The starting design is an antibody Fv that sits against a helical face of a four helix bundle protein from unclassified Candidatus Omnitrophota.

Starting design: VH: QVQLQQSGAELVRPGASVTLSCKASGYDFTLREMHWVKQTPVHGLEWIGTIWPMFDVTAYNQKFKGKAILTAGKSSSTAYMELRSLTSEDSAVYYCTGFANLRQYWGQGTLVTVSA VL: DVVMTQTPLSLPVSLGDQASISCRSSQSLLDEDGDGDLHWYLQKPGQSPNLLIYKASILQSGVPDRFSGSGSGTDFTLKISRVEAEDLGVYFCSQDLQEPYTFGGGTKLEIK

Target: MAEGETRHDKFKRLAAQRVTNALKKIELIGNLSSPGYESTPEEVDKIFLALQQTLDNTKARFSKSRKEETGKFEL

Structure prediction before any mutation:
Amino acid sequence: MAEGETRHDKFKRLAAQRVTNALKKIELIGNLSSPGYESTPEEVDKIFLALQQTLDNTKARFSKSRKEETGKFEL
Amino acid sequence: QVQLQQSGAELVRPGASVTLSCKASGYDFTLREMHWVKQTPVHGLEWIGTIWPMFDVTAYNQKFKGKAILTAGKSSSTAYMELRSLTSEDSAVYYCTGFANLRQYWGQGTLVTVSA
Amino acid sequence: DVVMTQTPLSLPVSLGDQASISCRSSQSLLDEDGDGDLHWYLQKPGQSPNLLIYKASILQSGVPDRFSGSGSGTDFTLKISRVEAEDLGVYFCSQDLQEPYTFGGGTKLEIK
Repeated sequence: MAEGETRHDKFKRLAAQRVTNALKKIELIGNLSSPGYESTPEEVDKIFLALQQTLDNTKARFSKSRKEETGKFEL
Repeated sequence: QVQLQQSGAELVRPGASVTLSCKASGYDFTLREMHWVKQTPVHGLEWIGTIWPMFDVTAYNQKFKGKAILTAGKSSSTAYMELRSLTSEDSAVYYCTGFANLRQYWGQGTLVTVSA
Repeated sequence: DVVMTQTPLSLPVSLGDQASISCRSSQSLLDEDGDGDLHWYLQKPGQSPNLLIYKASILQSGVPDRFSGSGSGTDFTLKISRVEAEDLGVYFCSQDLQEPYTFGGGTKLEIK
């Protein structure tokens, strides 16, 4: 456990690692376009639909989380 | 077209500091990490450290902690490496390398010569 | 640190020969997908390194298919089926599974 790490520092550290890994995996999917692999346009469309839906759902978790924090009791 | 353009050769004295730059063009350099690499005839290629510009996060090879300081100017798409307390052991070619469009790109290298 | 050991240090060839370069790591380089986190670079004279092969066997876009990479775990091989003049230079393997990221010492591919 890193000493002196704020909640924001922890977010940045984990985000850097996780976003980098996700981008690398997406780039590897792109290698399936090379001549050694055969795909259909329909299969490719499904792949990117799944990726987009996952992105949308994940992004929504951040908006929901931020809304819950700001929606704390106010009277 | 993607390009990493590094700053020009440096001739510096022992004990000084120098800052090298690496300007990215043709892509959004904040999306992926950028590495800095040292090359000498004796030690070959050595990883110095990595910067993630989007998050302003750095990681260093322990060998270079305190020697190298990595920063980035996101609005200028430029990565920087400061080398401190220079000695003859710091004389080398230094590269930046980053990623775009399913490819890895390298800067052209910056020769640093530390001479009394 | 993960030590990367390349053999041979120098590989003299004639144009058209097959070339084979070995890289061994002191620890397994298998990632969570079962792929090796081993990459190959070529540095031509007076140039920066340039990626050829990543994840042990995947060619970077634009790399000729006469290049191939194989291996797993700790033993990796780069092969060139027919050497051309543009292939001459120093070949490096590298790993980025574990910090610090490390490079092999290089193999110079040169004409006899």

Antibody residues are labelled VH or VL and numbered sequentially along each chain. VH W52, F55 and V57 cover a patch formed by target K12, A15, A16, V19 and T20. Further along, VH R32 and E33 form salt bridges with target E27 and K24 respectively, and VH L102 rests on target E27. VL meets target K25, L28 and N31. All structures and outcomes here come from computational prediction, with nothing measured in an assay.

The first variant, VL L59R, changes a CDR-L2 leucine that has no stable contact with the target. Computed binding stays about level. The arginine makes none either, so the position probably lies outside the interface.

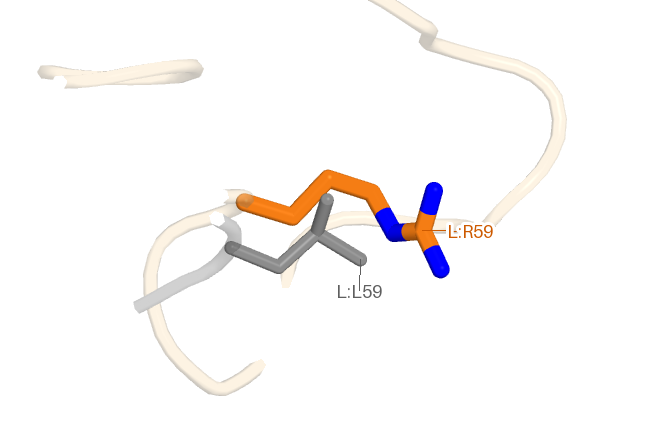
VL L59R, old side chain gray and new orange, with no target residue (blue in other close-ups) near enough to draw. In every panel, a dashed line is a polar contact in that particular model; only those that persist from model to model count as bonds in the text.

VH N101Q lengthens a CDR-H3 amide that does not steadily engage the target. The variant ranks about the same. Glutamine just grazes target E27, apparently too lightly to matter.

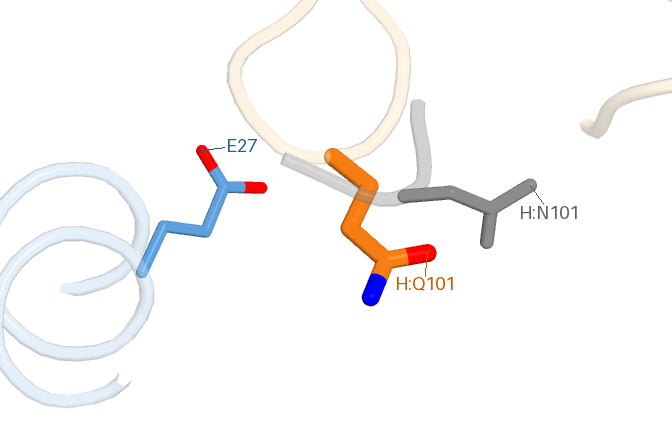
VH N101Q beside target E27.

In CDR-H1, VH R32L replaces the arginine that pairs with target E27 and lies against target L23 and K24, close to the lysine's like charge. Computed binding goes down. The complex cannot be modelled reliably, so the cause is uncertain, but leucine may lack the reach to cover this spot.

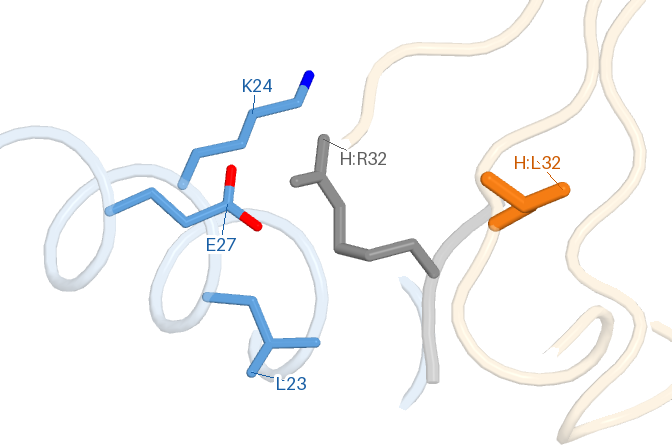
VH R32L with target L23, K24 and E27.

VL I58L reshapes a CDR-L2 side chain that brushes target L28 and N31. The ranking hardly moves. Leucine brushes the same residues, as might be expected of a conservative swap at the rim.

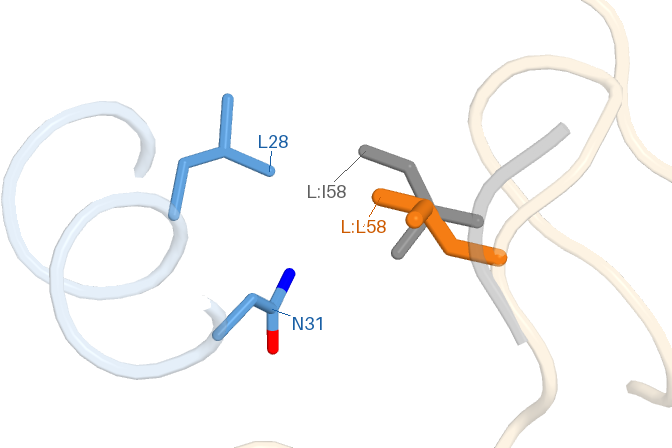
VL I58L near target L28 and N31.

The next variant combines VH R32L, M54L, V57S and F99W. VH R32 touches target L23, K24 and E27, VH V57 lies on target K12 and A16, and the other two have no lasting contacts. It ranks worse and yields no dependable placement. VH R32L could account for the drop, leaving the other mutations unjudged.

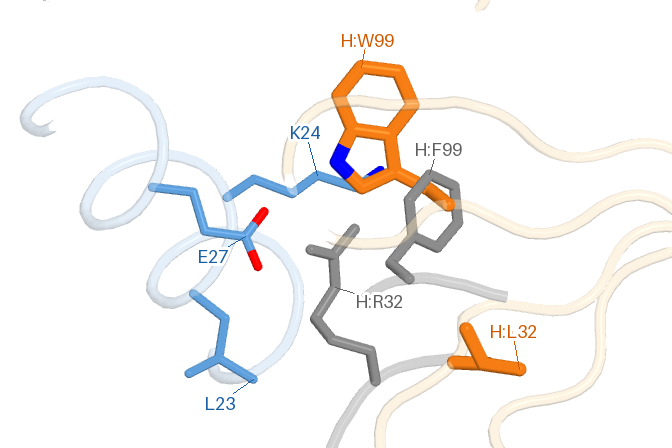
VH R32L and F99W with target L23, K24 and E27.

VL Y54G removes a framework side chain that hydrogen bonds to target N31. Predicted binding is essentially unchanged. Glycine holds no contact, suggesting that the bond contributes little.

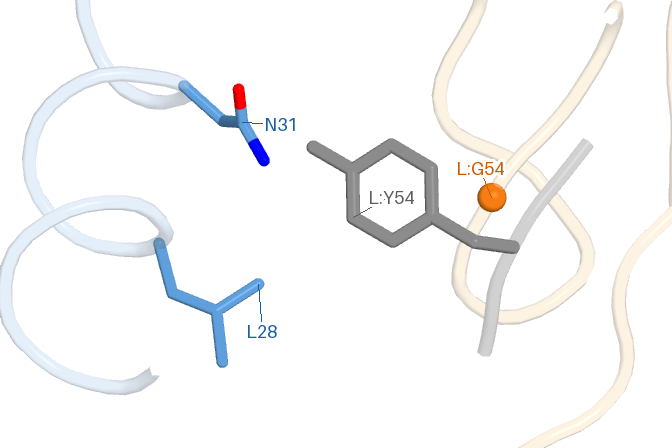
VL Y54G near target L28 and N31.

VL Y54H exchanges the same partner of target N31 for a smaller ring. This ranks level with the start. Histidine only skims target L28, further evidence that the tyrosine is dispensable.

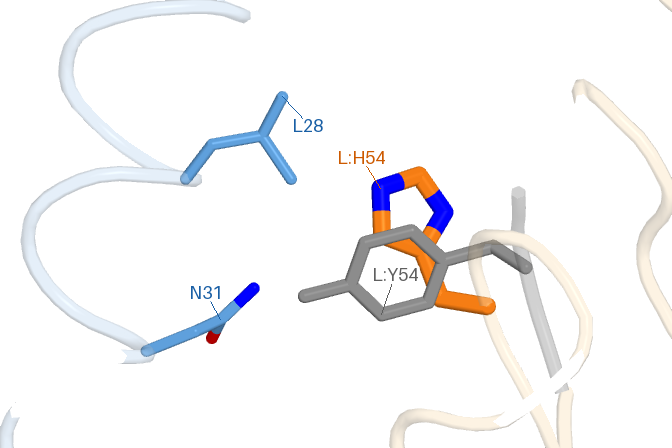
VL Y54H near target L28 and N31.

VH T30N alters a noncontacting CDR-H1 residue, while VH W52Y replaces the CDR-H2 tryptophan that covers target A16 and hydrogen bonds to target T20. Computed binding holds steady. VH N30 makes no contact, and the tyrosine lies on target A16 and Q17 without the bond. New packing elsewhere, including VH L102 on target L28, may compensate.

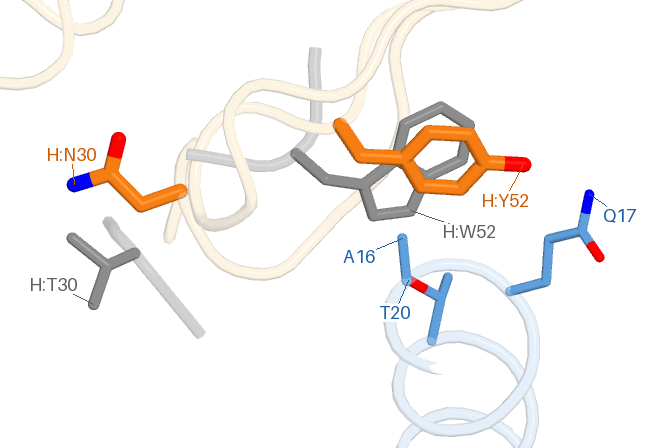
VH W52Y and T30N with target A16, Q17 and T20.

VH R32F puts an aromatic ring where arginine meets target L23, K24 and E27. The variant ranks alongside the start. Phenylalanine gives up the salt bridge but still covers target L23 and K24. Since leucine fares worse, a large packing surface seems more necessary here than charge.

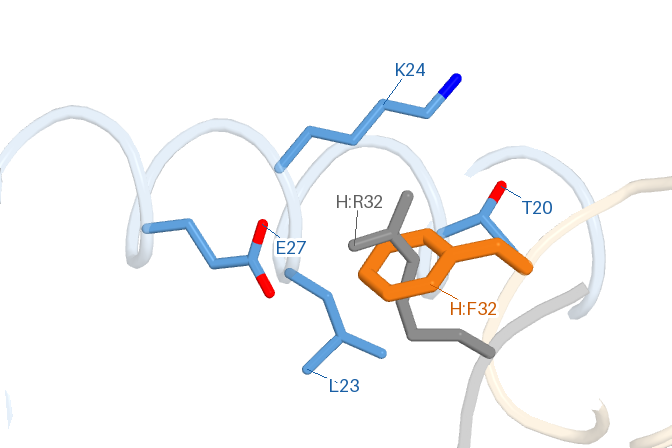
VH R32F with target T20, L23, K24 and E27.

VH T30N, E33N, A100L and N101Q come together. Of the old residues, only VH E33 engages the target, through its salt bridge to K24. The set is predicted to boost binding and becomes the best design so far. VH Q101 now presses against target E27 and makes a backbone hydrogen bond with it, while VH L102 extends onto target L28. VH N33 grazes target T20, VH L100 grazes target E27, and VH N30 stays clear. Because VH N101Q alone is neutral, its new contacts probably depend on its companions, perhaps through a shift in CDR-H3.

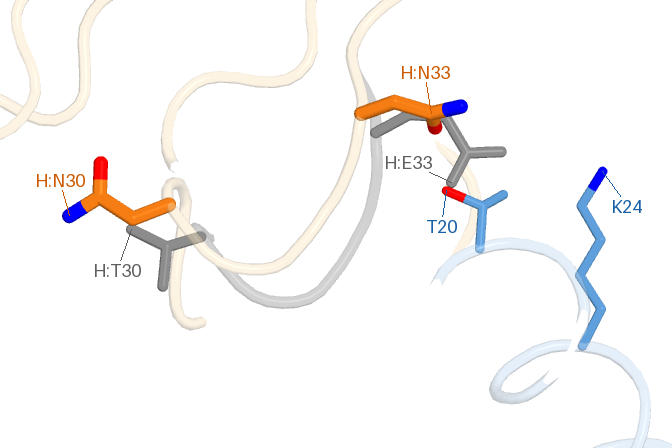
VH E33N and T30N with target T20 and K24.

On that background, VH L100K and L102Y replace two CDR-H3 leucines, the first brushing target E27 and the second resting on target E27 and L28. Computed binding goes down sharply, and no reliable arrangement emerges. The tyrosine may be too bulky or the lysine may unsettle the loop, but their effects cannot be separated.

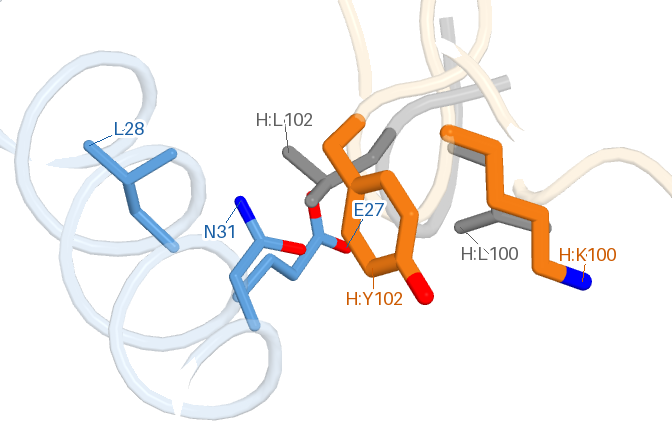
VH L102Y and L100K with target E27, L28 and N31.

VH W52V shrinks the tryptophan that covers target A16 and hydrogen bonds to its backbone and to target T20. With it, VL Y101H changes a noncontacting CDR-L3 residue. The pair ranks better, and both mutations are carried forward. Valine fits against target A16 and T20, while VL H101 remains off the interface. VH F55 gains packing on target K12, as does VL I58 on target N31. A compact side chain may let the loops settle closer, though neither mutation is tested alone.

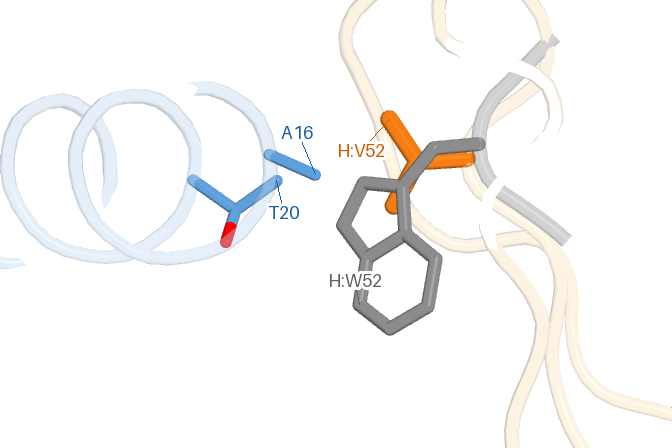
VH W52V with target A16 and T20.

In CDR-H3, VH F99S and L100P replace a phenylalanine with no stable contact and the leucine skimming target E27. They are predicted to diminish binding. Serine and proline mirror the old contacts, but VH L102 and VL I58 lose their packing on target N31, and VL K55 leaves target L28. These positions may therefore support their neighbours by shaping the loop.

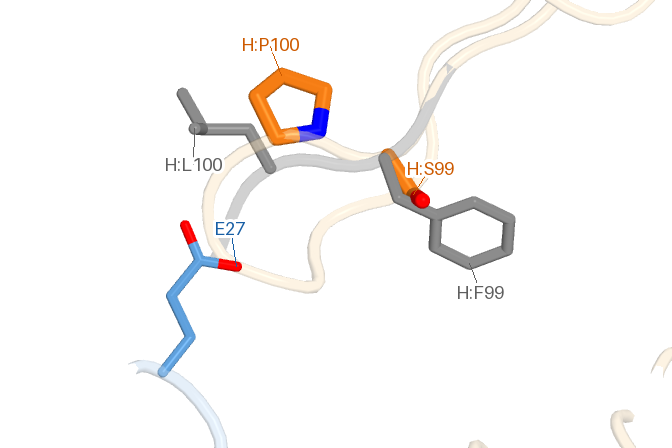
VH L100P and F99S near target E27.

VH V52I enlarges the valine on target A16 and T20, and VL E32V removes a CDR-L1 glutamate now paired with target K25. This variant ranks far worse. Isoleucine keeps only target A16, and the new valine scarcely reaches target K25. The lost salt bridge, a poorer fit at VH 52, or both could be responsible.

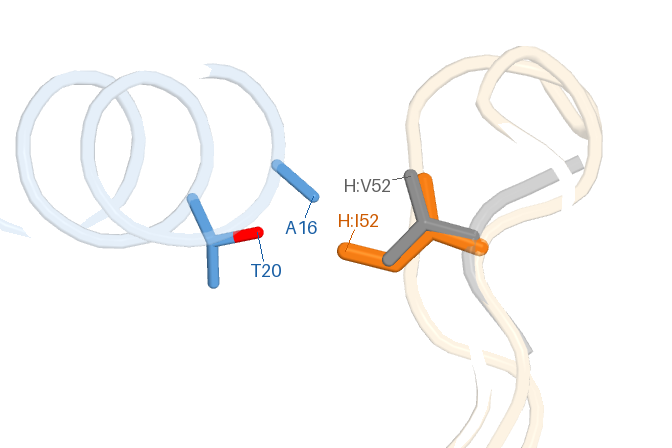
VH V52I with target A16 and T20.

Another variant joins VH R32F and L102K with VL K55F and I58S. VH R32 contacts target L23 and E27, VH L102 spans target E27, L28 and N31, and the VL residues meet target L28 and N31 respectively. Computed binding goes down steeply, with no trustworthy structure to inspect. VH R32F is tolerated in the starting design, so suspicion leans toward the others, such as a lysine placed against the nonpolar target L28.

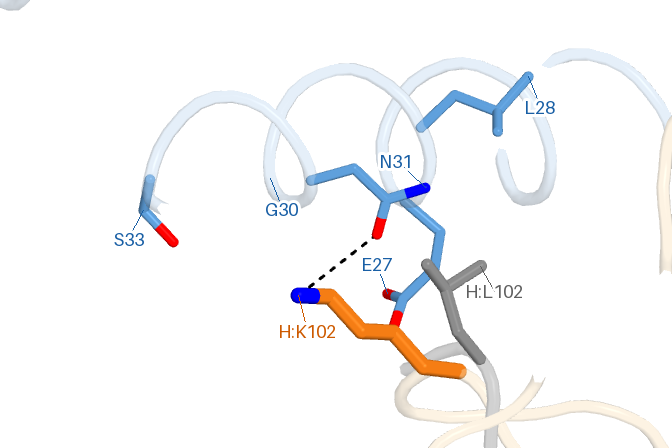
VH L102K with target E27, L28 and N31.

VH D28Y changes a CDR-H1 aspartate that grazes target L23, and VH F55M replaces the CDR-H2 ring lying across target K12, A15 and A16. Together they are predicted to diminish binding greatly. The new contacts cannot be placed with confidence. Small alanines leave a flat helical surface that plausibly suits a ring better than flexible methionine, although VH D28Y may share the blame.

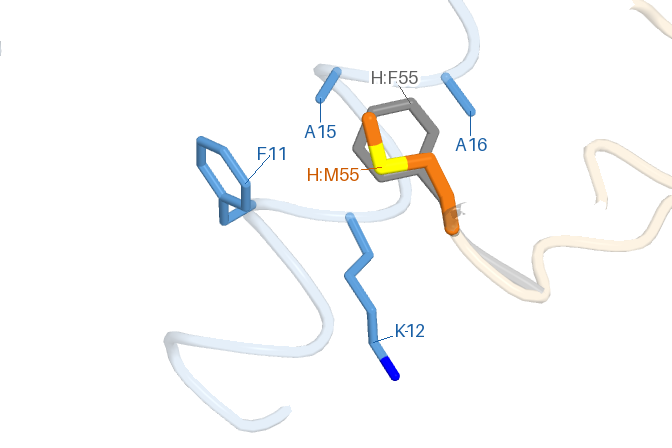
VH F55M with target F11, K12, A15 and A16.

VH P53I replaces a CDR-H2 proline with no steady hold on the target. Computed binding goes up, making this the best design so far. Isoleucine has no direct contact either, but VH N33 now hydrogen bonds to target T20 and VH F55 reaches target V19. Meanwhile, VH R32 loses its packing on target L23, and VH V52 on target T20. Removing proline's backbone constraint probably lets the neighbouring residues reposition.

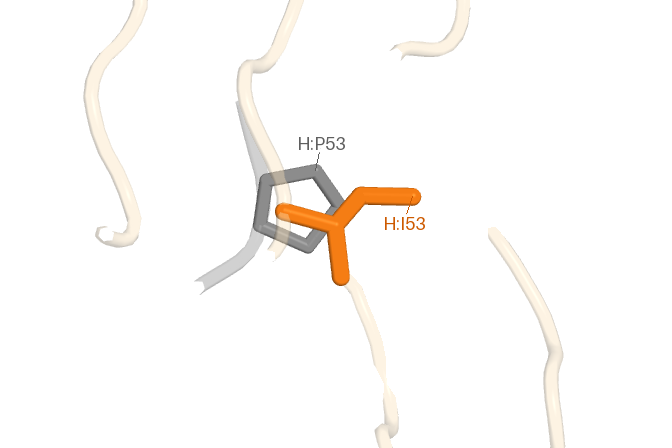
VH P53I, with no target residue close enough to draw.

VH L100I alters the leucine brushing target E27, and VL I58D puts a charge where isoleucine lies against target N31. The variant ranks worse. VH I100 keeps the faint contact, whereas the aspartate hardly meets target N31. That lost packing is a plausible cause, though it is not isolated.

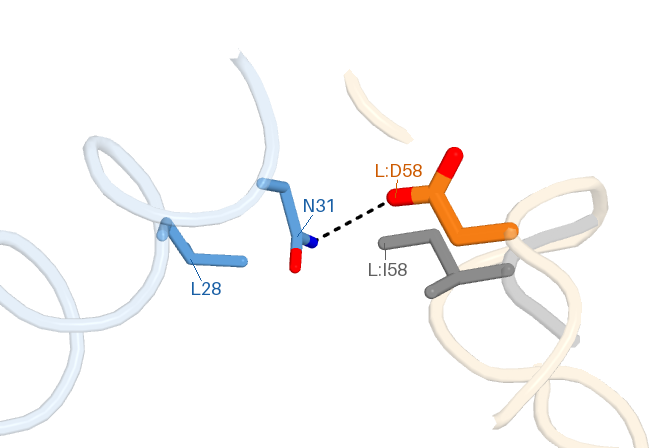
VL I58D near target L28 and N31.

The best design overall carries VH T30N, E33N, W52V, P53I, A100L and N101Q, plus VL Y101H. It ranks far better than the start, and its interface is predicted with moderate confidence.

Final design: VH: QVQLQQSGAELVRPGASVTLSCKASGYDFNLRNMHWVKQTPVHGLEWIGTIVIMFDVTAYNQKFKGKAILTAGKSSSTAYMELRSLTSEDSAVYYCTGFLQLRQYWGQGTLVTVSA VL: DVVMTQTPLSLPVSLGDQASISCRSSQSLLDEDGDGDLHWYLQKPGQSPNLLIYKASILQSGVPDRFSGSGSGTDFTLKISRVEAEDLGVYFCSQDLQEPHTFGGGTKLEIK

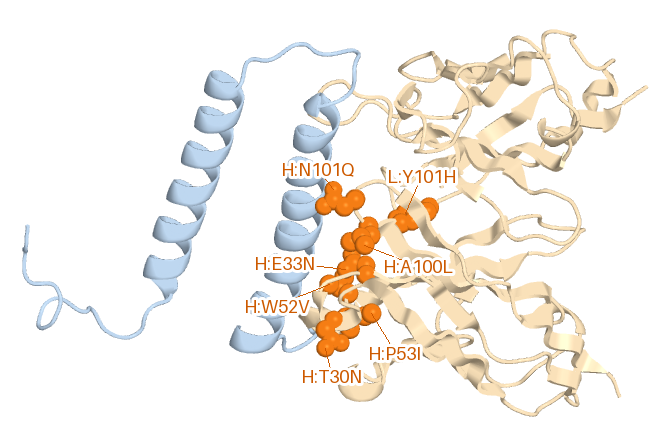
The final complex, target pale blue and antibody pale orange, with side chains that differ from the start as orange spheres.

The predictions favor nonpolar cover over target K12, A15, A16 and V19, supplied by an aromatic VH F55 and compact valines at VH 52 and 57. Beside it, the amide of VH N33 hydrogen bonds to target T20. Around target E27 and L28, they favor VH Q101, an aliphatic VH L102, and a large residue, arginine or phenylalanine, at VH 32. Acidic VL E32 and D33 complement target K25, while VL K55 and I58 rest on target L28 and N31. Loop support appears to count too, since isoleucine outperforms proline at VH 53 without touching the target.

The clearest thing to avoid is leucine at VH 32. Evidence from combined mutations also argues against losing the VH F55 ring or the VL E32 charge, placing lysine or tyrosine at VH 102, making VL 58 polar, or putting serine and proline at VH 99 and 100. VL 54 and 59 tolerate the changes tried, but show no predicted gain.